Mutating a minibinder against a bacterial PDZ domain-containing protein

The surface this binder covers is a set of strands, bordered by loops and helices, on a PDZ domain-containing protein from Pseudomonadota. It mixes aromatic and aliphatic side chains with charged ones and exposed backbone. All structures and binding effects here are computed, not measured, and may be mistaken.

Target sequence: MLRFGSPARPARPWLGMYTSEAEQRLVVSGLAKGAPADSAGVQLGDVVLEIAGERVSGLADMLRKVWRLGSAGVEIPLTVARDTDVTRLTVRSANRSDFLKKPQLQ

Starting binder, 83 residues: SPFLFKSPEELADFRALLKAMILALLEQAERNRGASPDATVTVEIAHPRTGRPVTVTFAGEQLRDLLNPDVREHFRRTLRRLQ

Here is the predicted structure of the unmutated complex.
């Protein structure tokens, strides 16, 4: 067994938050329904300002800052601009594969 | 709010751009099946209200998630609710 005795590799944190970079802004352009960001109150059109109190400079920088906070399940402090307000949220990240495999109940 | 935007026209321009970005994301997911989740994809779109070119960047993992039918359907529902 190739992995016998080896620790499991932890999954990267996943938010189900689809952020596009345009005109030097990181804009939430989509949310997976019921995923961590949606459940935490992130909204379409939010502009991402900070991860864990650190300003983000671009899409790659944002992702790196999220991934550095830990593995799936880690809480991600998120600061967004929404209209005229700055909103601070905590997103409880998930394992993407576990979330996307769940049955969809209506 | 009017304070984030200098005019109602600026707000309308932002909402139109957001819709165009979502349409571009859906289109790029189809064109980039099998893209690396660690990569980025950059496209240029014309702003639908102003005509100026806008460079938009998407993460490869976003494009990959859009191949999931439930995620894609939610994006399509979102498009129908805009405006």

In the starting model, the binder's first helix lies over target Val27, Ser29 and Leu44, and its second strand pairs with the backbone of target Glu21. Its second and third helices flank target Tyr18. Every mutation is in the binder, and each variant is built on the current lead, initially the starting design.

The Asp65→Tyr/Asn68→Met variant is predicted to lose much of its affinity for the target. Asp65, in the second helix, hydrogen-bonds to target Trp14 and Tyr18 and forms a salt bridge with target Arg96. Tyrosine rests against target Tyr18 and Leu100 but replaces none of those polar bonds, which is the likely cost. Loop residue 68 only grazes the target as asparagine and makes no lasting contact as methionine. The starting design stays.

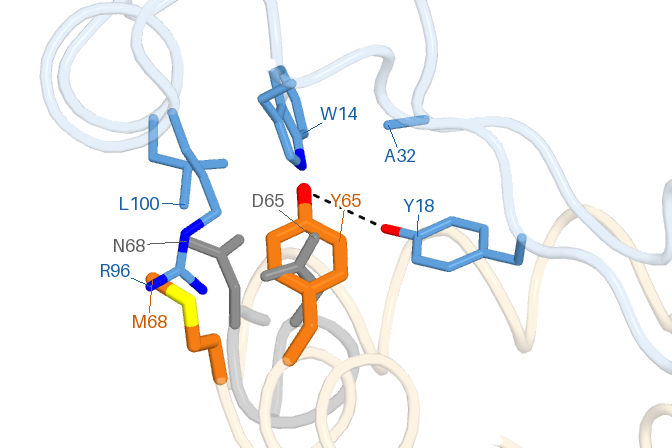
Asp65→Tyr/Asn68→Met near target Trp14, Tyr18, Arg96 and Leu100, with old side chains gray, new ones orange and target residues blue. Here and below, any dashes link polar atoms that lie close in one sampled model; the description keeps to bonds found in a majority of the models.

With Phe3→Ile/Glu61→Gln applied, binding is presumably maintained. Neither side chain at position 3, in the N-terminal loop, holds on to the target. In the second helix, Glu61 brushes target Leu63 and Trp67, while glutamine leans on target Arg96, to no evident benefit. Neither mutation is kept.

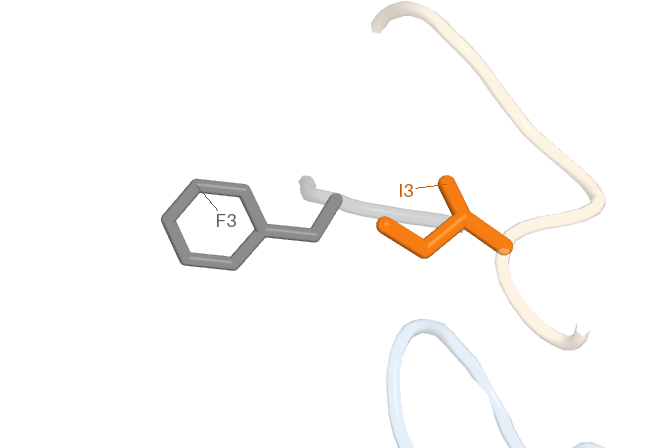
Phe3→Ile with the old binder laid onto the new pose and no target residue close enough to draw.

For Phe14→Tyr/Asp65→Leu, modelled target engagement falls far below that of the current lead. Tyr14, in the first helix, keeps the phenylalanine's contacts with target Val27 and Gly45, adds Val47, and hydrogen-bonds to the Gly45 backbone. Leu65 retains only packing on target Tyr18, and binder Leu18 leaves target Ser29 and Leu44. Removal of the carboxylate is again the main suspect, though Tyr14 is not tested alone. The pair is dropped.

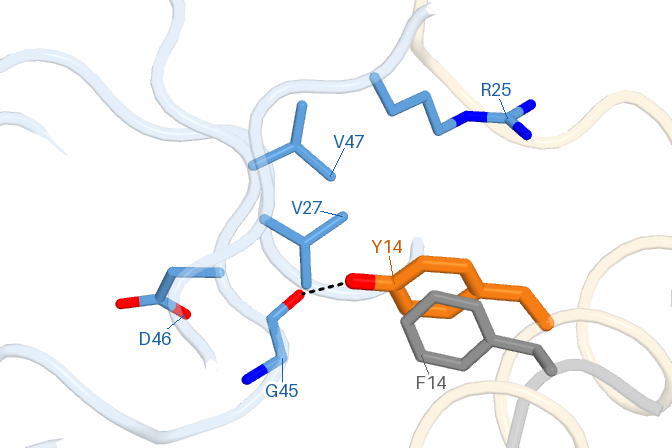
Phe14→Tyr beside target Val27, Gly45 and Val47.

Gln62→Glu/Phe75→Tyr, compared with the current lead, produces much looser predicted binding. Gln62, in the second helix, touches target Tyr18 and hydrogen-bonds to the backbone of target Thr19. Glutamate, which lacks the amide donor, loses that bond. Tyr75, in the third helix, sits on target Tyr18 and Gly30 as phenylalanine does, but its hydroxyl gains no bond to the target. Either change could leave a polar group unsatisfied, and both are discarded.

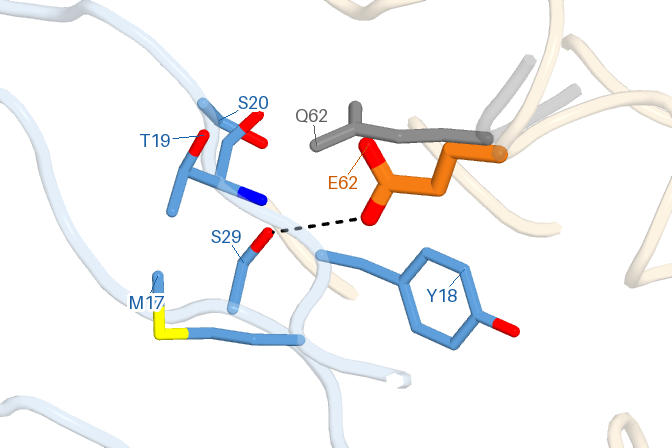
Gln62→Glu beside target Tyr18, Thr19 and Ser20.

The Asn68→Glu/Thr78→Gln variant is expected to gain affinity. In the third helix, the longer Gln78 preserves threonine's packing on target Leu44 and reaches the backbone of target Leu31 with a hydrogen bond. Glu68 barely meets target Arg96, though its charge suits that neighbor. Either may contribute, and this variant becomes the current lead.

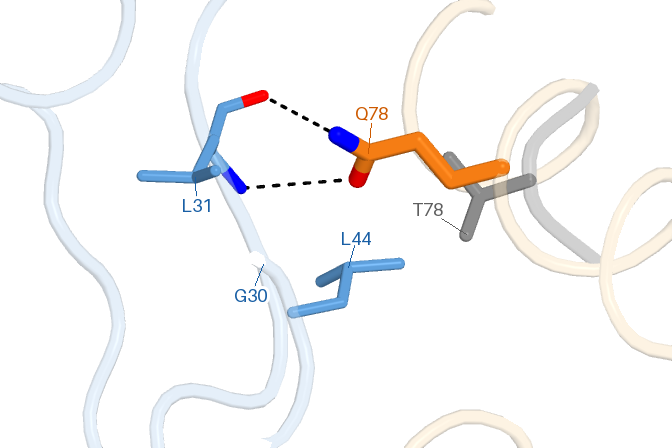
Thr78→Gln beside target Gly30, Leu31 and Leu44.

With Leu4→Met/Arg52→Gly applied, predicted binding is essentially unchanged. In the N-terminal loop, Leu4 touches target Ala81 and Thr84, and methionine keeps only Thr84. Glycine removes the salt bridge from the binder's second strand to target Glu23, suggesting that this ion pair is worth little. The current lead stands.

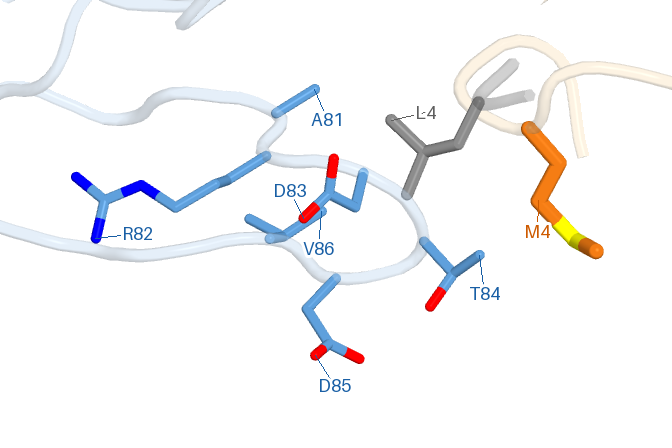
Leu4→Met beside target Ala81, Asp83 and Thr84.

The computed effect of Leu4→Ala/His74→Ile is a large drop in target engagement. Ala4 is too short to keep leucine's contacts. His74, in the third helix, lies against target Ala32 and Lys33, whereas isoleucine meets only Ala32. Binder Asp65 also loses its hydrogen bond to target Trp14. The damage cannot be assigned to one site, and neither mutation is kept.

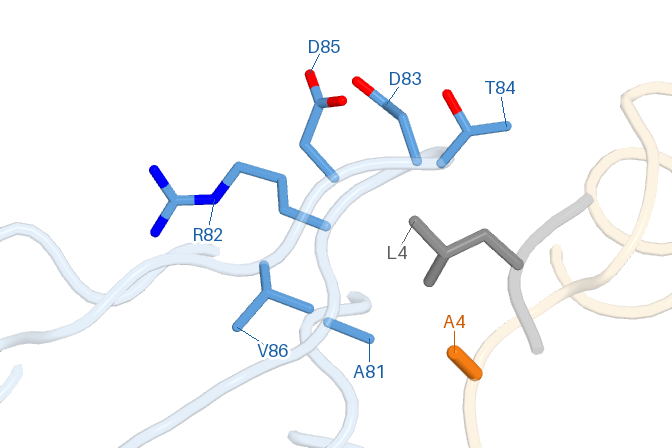
Leu4→Ala beside target Ala81 and Thr84.

His74→Met/Phe75→Trp, set against the current lead, gives far weaker modelled binding. Like isoleucine, Met74 keeps target Ala32 and lets go of Lys33. Trp75 adds target Ser29 to the contacts with Tyr18 and Gly30, but salt bridges to target Asp83 and Glu23 disappear elsewhere, while Glu68 gains one to target Arg96. The larger ring may nudge the binder out of place. The pair is dropped.

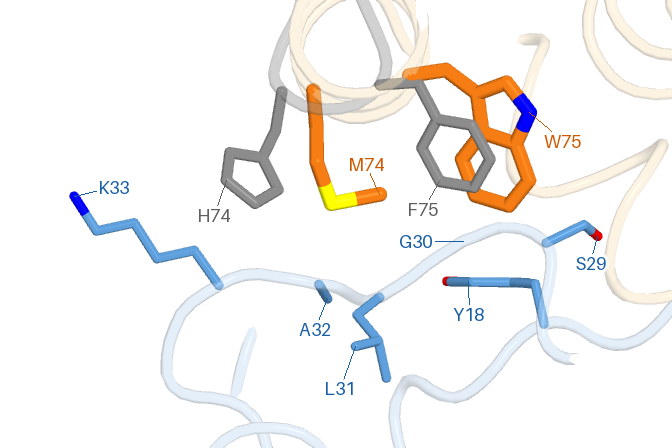
His74→Met/Phe75→Trp near target Tyr18, Ser29, Gly30, Ala32 and Lys33.

The Leu11→Arg/Gln62→Phe variant is predicted to gain affinity. Phe62 gives up glutamine's backbone hydrogen bond but spreads across target Tyr18, Thr19, Leu59 and Leu63, a largely nonpolar patch well suited to a ring. Arg11, in the first helix, only grazes target Asp83, as leucine does, although it now offers a complementary charge. The new packing is the more visible explanation, but the two are not separated. Both enter the current lead.

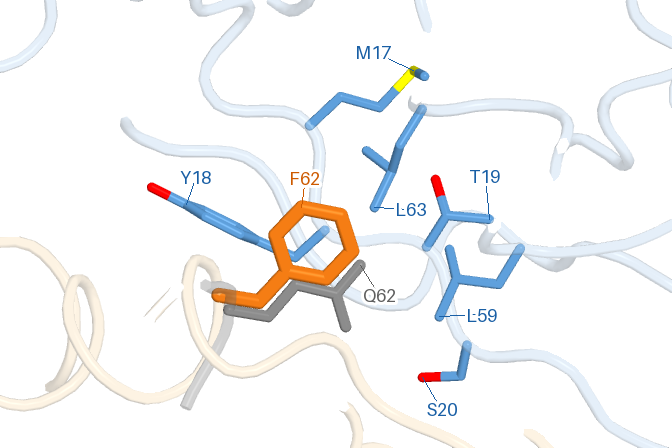
Gln62→Phe beside target Tyr18, Thr19, Leu59 and Leu63.

With Ile22→Gln/Phe62→Leu applied, binding is presumably much reduced. Leu62 reaches only target Tyr18, giving up the rest of the patch, so hydrophobicity alone appears insufficient here. In the first helix, Gln22 trades isoleucine's packing on target Ser29 for a hydrogen bond to its backbone, and binder Met21 slips from target Val27 to Ala22. Neither mutation is kept.

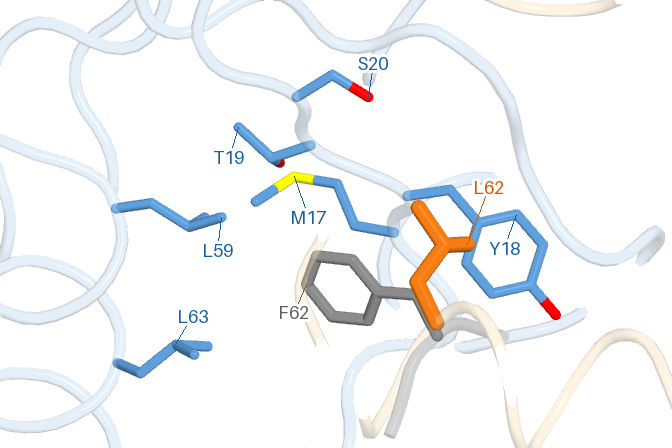
Phe62→Leu beside target Tyr18, Thr19, Leu59 and Leu63.

For Asp38→Asn/Ala59→Asp, predicted engagement is lower than in the current lead. Neutralizing loop residue Asp38 removes its salt bridge with target Arg12. Binder position 59, in the second strand, remains at the edge of target Leu59 and Leu63, where a carboxylate is probably unwelcome. The binder also loses the Asp65 bond to target Trp14 and the Val71 contact with target Tyr18. The current lead stands.

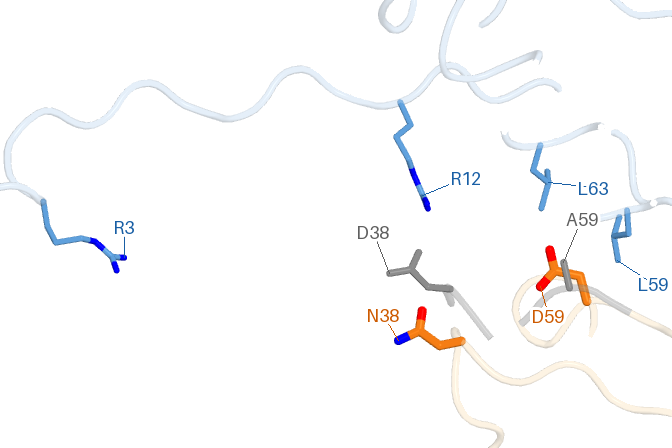
Asp38→Asn/Ala59→Asp near target Arg12, Leu59 and Leu63.

Leu25→Phe/Phe75→Val, compared with the current lead, produces tighter predicted binding. Leu25, in the first helix, scarcely reaches target Tyr18, but phenylalanine packs against it. Meanwhile Val75 withdraws from that tyrosine and only skims target Ser29, Gly30 and Leu31. The aromatic contact thus passes from one helix to another, and the smaller valine may make room for the incoming ring. Binder Met21 also settles onto target Ser20 and Ala22. The pair joins the current lead.

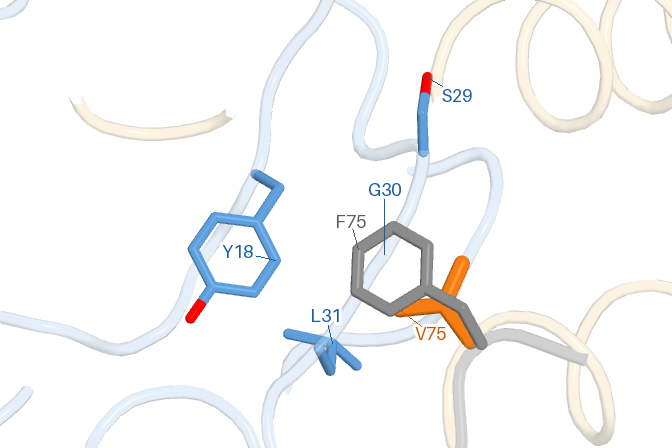
Phe75→Val beside target Tyr18, Ser29, Gly30 and Leu31.

The Phe62→His/His74→Tyr variant is expected to keep the affinity of the current lead. His62 loses target Leu63 but stays on Tyr18 and Thr19 and hydrogen-bonds to the backbone of target Met17 and Thr19, plausibly an even exchange. Tyr74 holds target Lys33 and adds Leu31 and Ala32. With no net gain, neither is adopted.

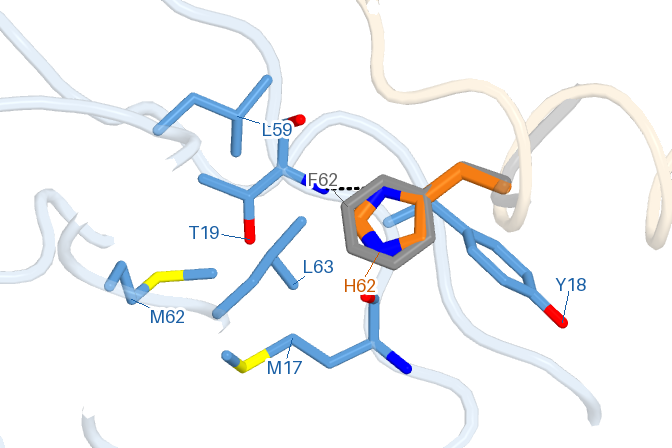
Phe62→His beside target Met17, Tyr18, Thr19 and Leu63.

With Leu17→Ala/Met21→Gln applied, modelled binding is reduced. Both sit in the first helix, where Leu17 brushes target Glu23 and Met21 covers target Ser20, Ala22 and Val27. Neither replacement keeps a stable contact. The binder shifts, its N-terminus finding target Arg25 while Phe25 leaves target Tyr18 and Ile22 leaves target Ser29. Stripping two nonpolar side chains together may unseat the helix. The pair is dropped.

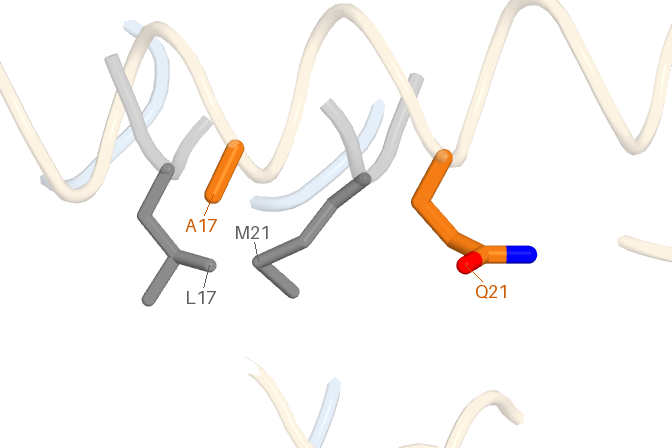
Leu17→Ala/Met21→Gln with the old binder laid onto the new pose and no target residue close enough to draw.

The predicted effect of Ile22→Val/Gln78→Thr on engagement is negligible. Valine still packs on target Ser29. Thr78 loses the bond to target Leu31 and most of its contact with target Leu44, which binder Leu18 picks up. The salt bridge from Asp38 to target Arg12 also lapses, so neither it nor the Gln78 bond seems essential. The current lead stands.

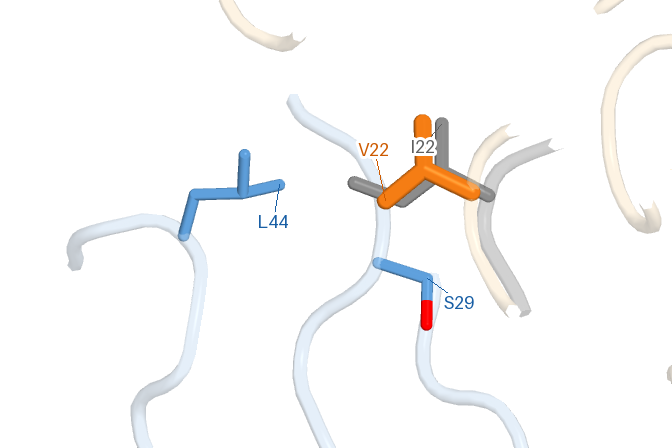
Ile22→Val beside target Ser29 and Leu44.

Phe3→Ile/Arg64→Gln gives computed binding equivalent to that of the current lead. Either residue at position 3 just skims target Asp83 and Thr84. Arg64, in the second helix, lies against the like-charged target Arg96. Glutamine removes that repulsion but also most of the packing, and the two may cancel. Neither mutation is kept.

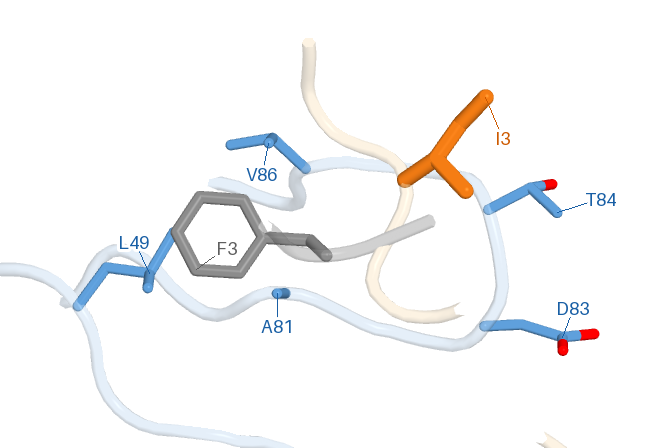
Phe3→Ile beside target Asp83 and Thr84.

The Met21→Asn/Val71→Ile variant is predicted to hold its affinity. Asn21 makes only glancing contacts where methionine packs. In the third helix, Ile71 stays on target Tyr18 and adds Ala32, while binder Leu17 gains contact with target Glu23. These may compensate, so methionine is not strictly required at 21. The current lead is unchanged.

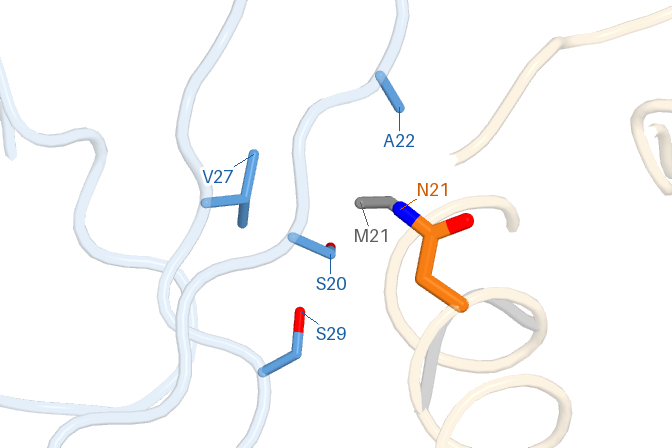
Met21→Asn beside target Ser20, Ala22, Val27 and Ser29.

With Leu4→Ile/Arg52→Gln applied, binding is presumably maintained. Ile4 rests on target Thr84, where leucine now only brushes target Asp83, and binder Phe3 and Phe5 meet target Arg25. Gln52 gives up the salt bridge to target Glu23, once more without apparent cost. Neither is adopted.

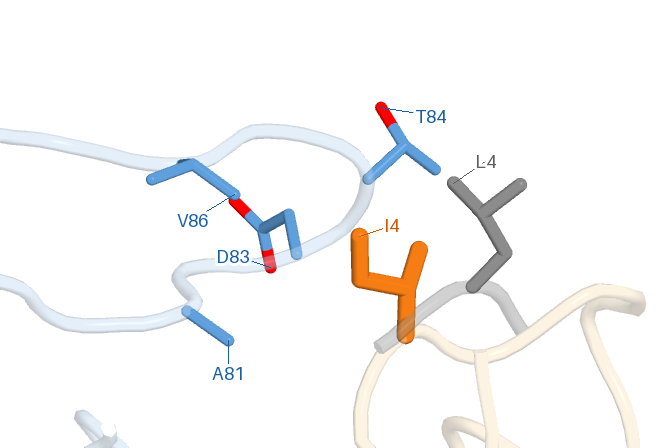
Leu4→Ile beside target Asp83 and Thr84.

For Pro2→Gln/His74→Asp, modelled engagement is comparable to that of the current lead. Position 2, in the N-terminal loop, stays clear of the target either way. Asp74 retains the packing on target Lys33 and hydrogen-bonds to its backbone. Like tyrosine, and unlike isoleucine or methionine, it preserves the lysine contact, which may matter more than having a ring. The current lead stands.

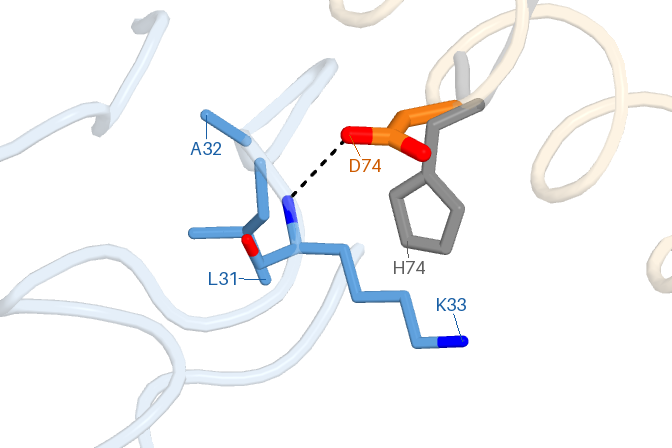
Pro2→Gln/His74→Asp, showing position 74 beside target Leu31, Ala32 and Lys33.

The best design overall carries Leu11→Arg/Leu25→Phe/Gln62→Phe/Asn68→Glu/Phe75→Val/Thr78→Gln. It is predicted to bind far better than the start, with a confidently modelled interface in which Arg11 forms a salt bridge with target Asp83.

Final binder: SPFLFKSPEERADFRALLKAMILAFLEQAERNRGASPDATVTVEIAHPRTGRPVTVTFAGEFLRDLLEPDVREHVRRQLRRLQ

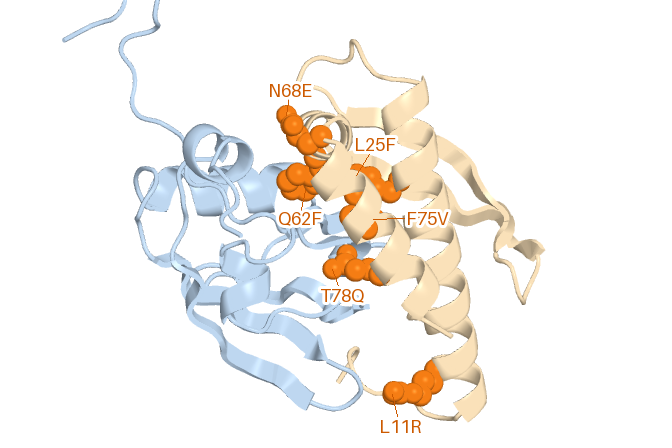
The whole final complex, with the target pale blue, the binder pale orange and side chains that differ from the start as orange spheres.

Since every mutation comes paired with another, preferences at single positions remain inferences. The predictions favor a binder that surrounds target Tyr18. Binder position 65 is best left as aspartate, linking target Trp14, Tyr18 and Arg96. Position 62 should reach target Thr19 as well as Tyr18, with phenylalanine or histidine. Phe25 paired with a small Val75 is favored, with valine or isoleucine at 71 completing the packing.

Around that center, the models retain Phe14 over target Val27, a branched nonpolar residue at 22 on target Ser29, and the strand pairing with target Glu21. Position 74 should keep contact with target Lys33, as histidine, tyrosine and aspartate do. Arg11, Glu68 and Gln78 belong to the improved variants, though Gln78 appears replaceable, as do Arg52 and Arg64.

The predictions disfavor variants with tyrosine or leucine at 65, glutamate or leucine at 62, isoleucine or methionine at 74, or a ring larger than phenylalanine at 75. They also caution against a charge at 59, beside the target's leucines, and against removing the nonpolar side chains at 17 and 21 together.